# Design review: a nanobody against a Bacteroidales phosphoadenosine phosphosulphate reductase domain-containing protein

Target sequence: MTVLSNKIYESIRLIRKMEKVALQYSPFGYHVAFSGGKDSQTILELCKMAGVKFRAFFYKTSVDPPELLKFIRTNYPEVIWLKPERTMFQLILDKKILPLRNCRFCCEILKERRGLNELTIIGVRKEESYRRAKRQEFTMECKYGADKLLLSIILEWTTREVFEFLRKRGIEICSLYSVFKRIGCIGCPMNNKAQRRELMMYPLHRKAYINTIIKLRKVGRYLDFSDAEDVLNWWCSGKSKKVYLAEKKQLRLWDNNSELAA

Starting nanobody (VHH): QWQLVESGGGLVQAGGSLRLSCTASGRTLSGRNIGWYRQTAGNEREWVAFIFAKDATIYADSVKGRFTISRDNAKNTVYLQMNSLKPEDTAVYYCARIRRITPSGGGADYWGQGTPVTVSS

The site combines a helical face carrying target L14, M18 and V21, a strand from L149 to S152, and the acidic E137 and E141. The starting binder lays CDR2 against the helical face, while CDR3 pairs with the strand and extends arginines toward the glutamates. Numbering is sequential along each chain, not by an antibody scheme.

All structures and outcomes here are computed predictions, untested by experiment. Each mutant is built on, and compared with, the incumbent, the best design so far.

## R99Q

Carrying R99Q in CDR3, the binder is predicted to attach about as firmly as before. The arginine lies against target E137 and forms a salt bridge with E141. Glutamine trades these contacts for a backbone hydrogen bond to target L150, and binder D61 loses its salt bridge to target K17. The charge at 99 therefore looks dispensable. The starting design remains the incumbent.

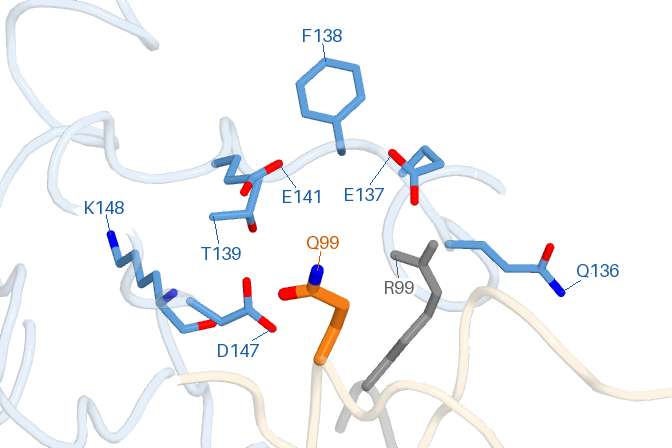
R99Q near target E137, F138 and E141, with the old side chain gray, the new one orange and target residues blue. These views use one predicted model apiece and draw its polar contacts as dashes; the text counts only contacts that most of the models share.

## T57I+R99L

Flag on T57I+R99L, in CDR2 and CDR3: little predicted change in affinity. Binder position 57 loses its backbone hydrogen bond to target K20, and L99 finds no lasting partner. CDR2 also gives up hydrogen bonds to target Q24, while CDR1 gains others to target G145 and D147. These changes may cancel out. Neither substitution is kept.

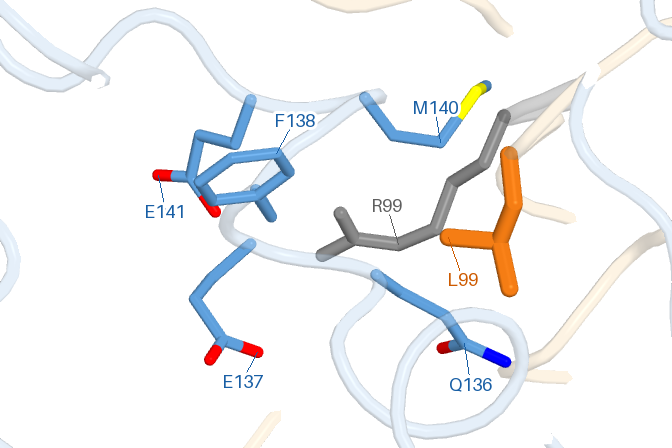
R99L beside target E137, F138 and E141.

## R97Y+R100S

R97Y+R100S, placed in the incumbent's CDR3, shifts predicted binding unfavorably. Y97 loses the salt bridge to target E141. The short S100 touches target L150 but gives up arginine's bonds to A133, E137 and S152. Binder R99 also loses its salt bridge, so weaker charge pairing is a plausible cause, though neither substitution is isolated. Both are dropped.

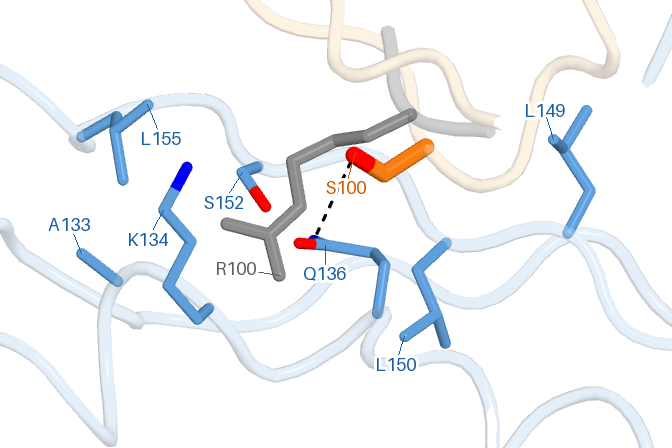
R100S among target A133, L150 and S152.

## I101V+G107I

Versus the incumbent, the CDR3 mutant I101V+G107I is predicted to be the stronger binder. Valine, β-branched like isoleucine and well suited to strands, keeps the backbone pairing with target L150 and S152, although it no longer reaches L14 or L149. Binder I107 grazes target L155, where glycine had no stable contact. Binder D61 and R97 lose salt bridges to target K17 and E141, so the contacts do not readily explain the gain. Both substitutions are carried forward.

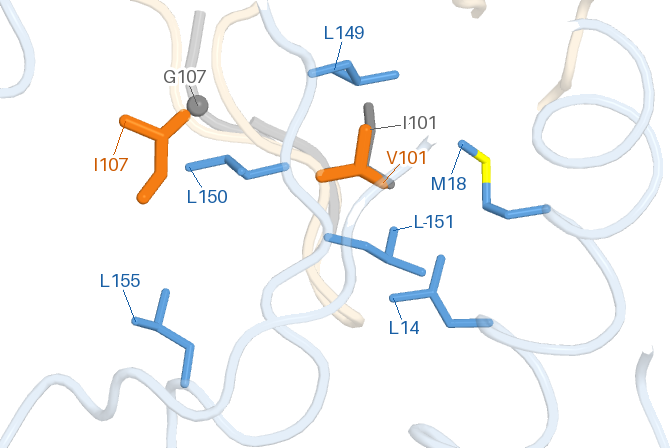
I101V+G107I with target L14, M18, L151 and L155.

## D55L+P103Y

With D55L in CDR2 and P103Y in CDR3, the binder is expected to attach far less firmly. In the incumbent, D55 only brushes target Q24, whereas P103 nestles against target E10, L14 and I153. The mutant cannot be placed reliably, so its contacts are unknown. Losing proline's compact, rigid ring may disrupt CDR3, but D55L could contribute. The incumbent stands.

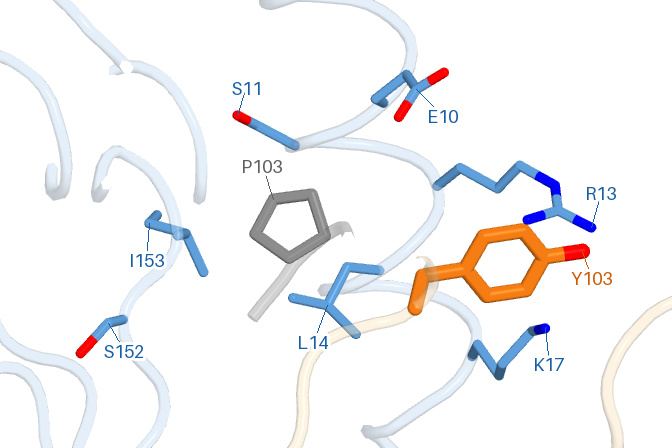
P103Y laid onto the earlier design's pose, near target E10, L14 and I153.

## R97Y+T102Y

Flag on R97Y+T102Y, both in CDR3: a large predicted loss of affinity. Beforehand, binder R97 makes only glancing contact with target A146, and T102 rests on target L155. No dependable pose emerges for the mutant. The bulky rings may crowd or reshape CDR3, but their effects cannot be separated. Neither is retained.

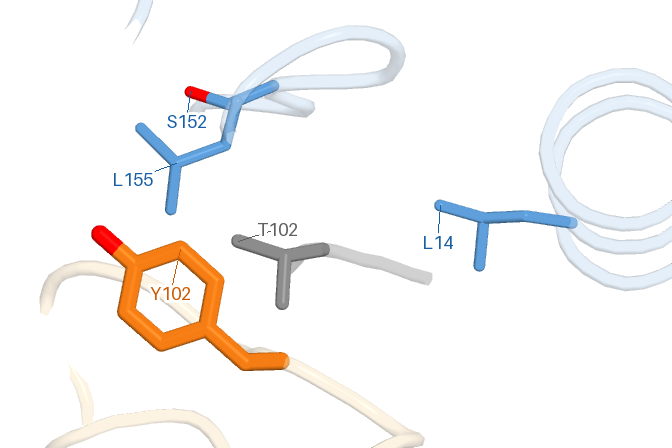
T102Y overlaid on the earlier design's pose, near target L14, S152 and L155.

## I58V+R100M

Introduced into the incumbent, I58V+R100M shifts modelled binding favorably. In CDR2, isoleucine's packing against target K17 and M18 becomes a light touch with valine. In CDR3, methionine preserves arginine's packing against target L150 and S152, without the hydrogen bond to S152. A flexible, uncharged chain may suit the surface around that leucine better, though the credit belongs to the pair. This mutant becomes the incumbent.

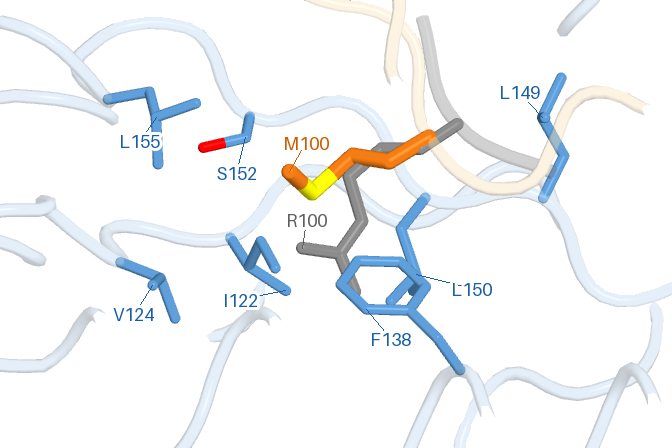
R100M with target F138, L150 and S152.

## R99L

Against the incumbent, the R99L mutant is predicted to bind more strongly. In CDR3, the arginine contacts target F138 and E141 and hydrogen-bonds to the E137 backbone; leucine instead lies against K134 and E137, probably along their aliphatic stems. Binder R32 gains contacts with target E141, G145 and D147, while CDR2 loses some with target K20, V21 and Q24.

Leucine may leave CDR1 more room to engage. Its earlier neutral result came with T57I and a different background, either of which could mask a benefit. R99L is kept.

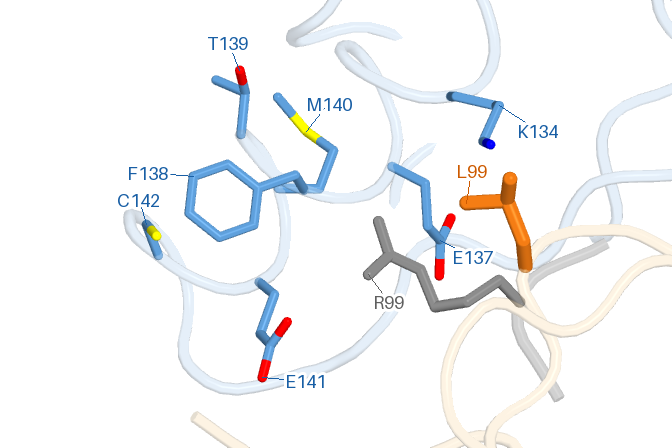
R99L alongside target K134, E137 and E141.

## R32Y

Carrying R32Y in CDR1, the binder is predicted to hold the target much less firmly. Arginine forms a salt bridge with target E141, lies against D147 and hydrogen-bonds to the G145 backbone. Tyrosine contacts only target A146, and neighboring binder G31 and N33 lose their bonds to target D147. A long, positive side chain appears to secure CDR1 on this acidic patch. R32 stays.

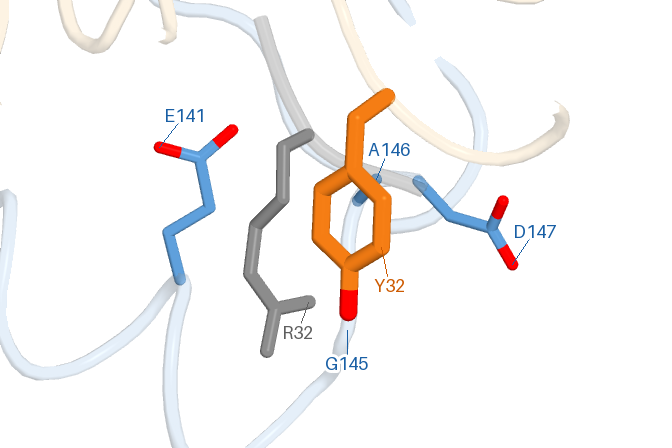
R32Y next to target E141, G145, A146 and D147.

## N33D+F52K

Flag on N33D+F52K, in CDR1 and CDR2: computed affinity falls sharply. Binder N33 hydrogen-bonds with target D147 and K148, while F52 covers target M18, V21 and L149. The mutant adopts a different pose, with D33 just reaching target Q136 and K52 lacking a consistent partner. Either an acid beside an acid or a charge on a hydrophobic patch could be responsible. Both are discarded.

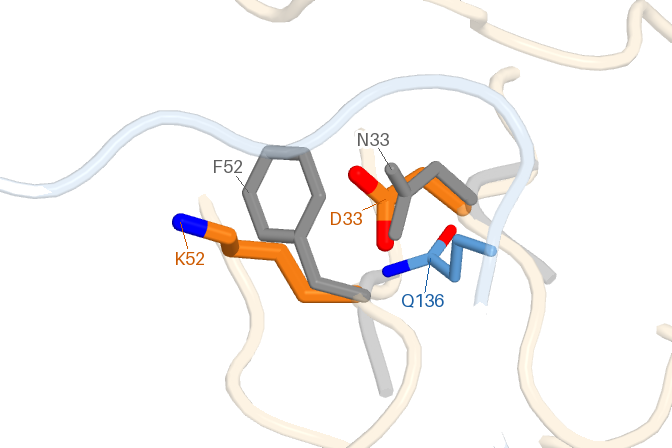
N33D+F52K near target Q136, with the old binder laid onto the new pose.

## F52I

F52I, placed in the incumbent's CDR2, weakens predicted binding. Isoleucine retains contact with target L149 but loses M18 and V21. Hydrophobicity alone seems insufficient: the broad phenyl ring spans helix and strand, which the smaller branched chain does not. F52 is retained.

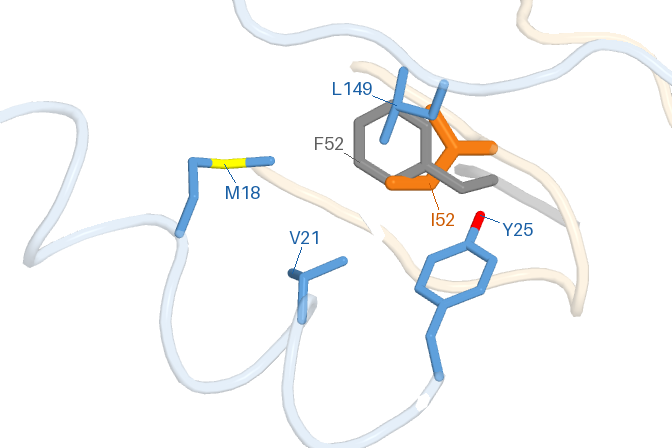
F52I amid target M18, V21, Y25 and L149.

## G31A+R97Q

Versus the incumbent, G31A+R97Q is expected to be a far weaker binder. In CDR1, alanine loses glycine's backbone hydrogen bond to target D147, and binder R32 and N33 also loosen from that loop. In CDR3, R97 by now forms salt bridges with target E141 and D147; glutamine only contacts and hydrogen-bonds to E141. Lost backbone freedom, lost charge or both may explain the drop. The incumbent is unchanged.

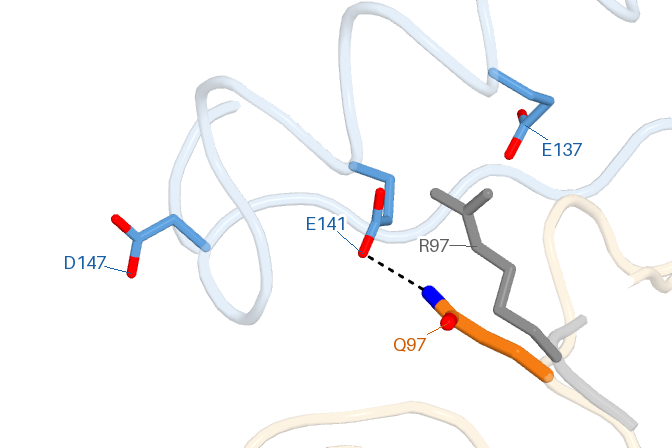
R97Q with target E137, E141 and D147.

## R27H+P103E

With R27H in CDR1 and P103E in CDR3, the modelled binder attaches far less firmly. Histidine loses arginine's salt bridge to target E141. Glutamate leaves proline's seat on target E10, L14 and I153 for I154, L155 and E156. The pose shifts, and binder G31 and R32 lose their bonds to target D147 and E141. New CDR2 contacts apparently cannot offset the disturbance to both loops. Neither substitution is carried forward.

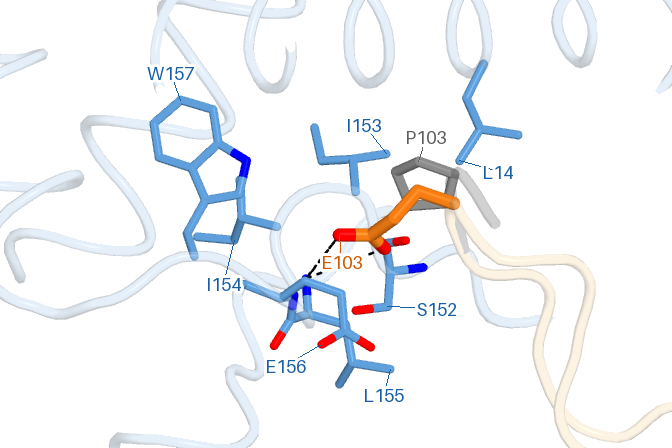
P103E near target L14, I153, I154, L155 and E156.

## A53I+V101F

Flag on A53I+V101F, in CDR2 and CDR3: a predicted loss of affinity. I53 keeps the backbone hydrogen bond to target Y25 and adds contact with L149. F101 preserves valine's strand pairing and its contact with target L151, while binder N33 stops packing against target D147. These modest changes do not explain the loss, though strain from larger side chains is possible. Both are dropped.

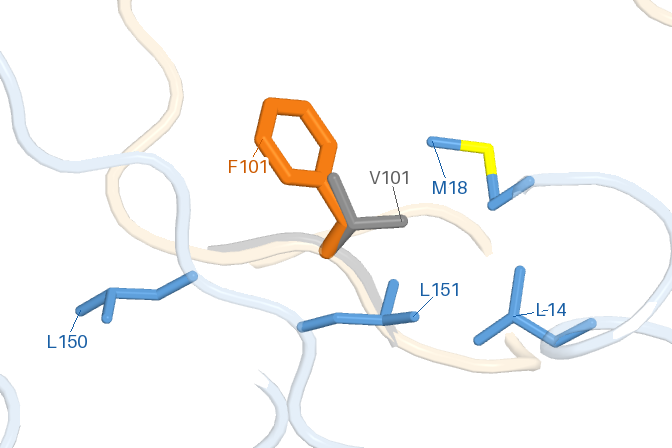
V101F among target L14, M18, L150 and L151.

## I58V+R99L+R100M+I101V+G107I

The best design overall carries these substitutions and is predicted to bind far better than the start, with a confidently modelled interface.

Final sequence: QWQLVESGGGLVQAGGSLRLSCTASGRTLSGRNIGWYRQTAGNEREWVAFIFAKDATVYADSVKGRFTISRDNAKNTVYLQMNSLKPEDTAVYYCARILMVTPSGGIADYWGQGTPVTVSS

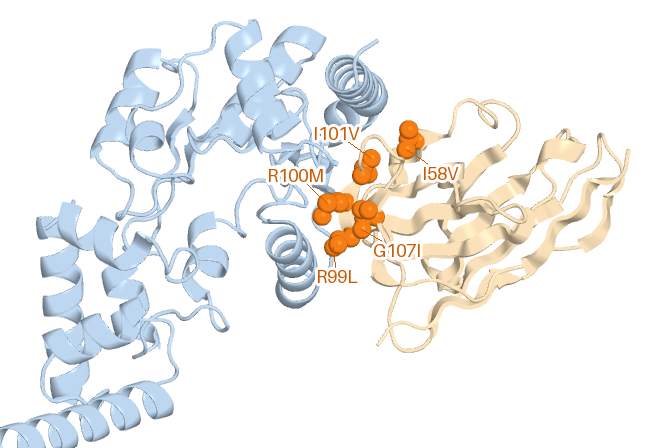
The final complex, with the target pale blue, the binder pale orange and side chains that differ from the start as orange spheres.

## What this target wants from a binder

The predictions favor a CDR3 that pairs its backbone with target L150 and S152 through a compact, β-branched residue at 101. Around it they favor nonpolar side chains: binder L99 against target K134 and E137, M100 on the strand, P103 against target L14 and I153, and I107 beside target L155. Of the retained substitutions, only R99L shows its benefit alone.

At target E141 and D147, the models favor positive charge and backbone hydrogen bonds. Binder R32 has the clearest support; the case for R27, G31, N33 and R97 rests on contacts and paired substitutions. Over target M18, V21 and L149, they favor the aromatic ring of binder F52.

The predictions argue against shrinking binder F52, replacing R32 with tyrosine, or pulling CDR1 away from the target's D147 loop. With less certainty about individual causes, they also disfavor an acid at binder position 33 or 103, lysine at 52, and bulky aromatics at 97 or 101 to 103.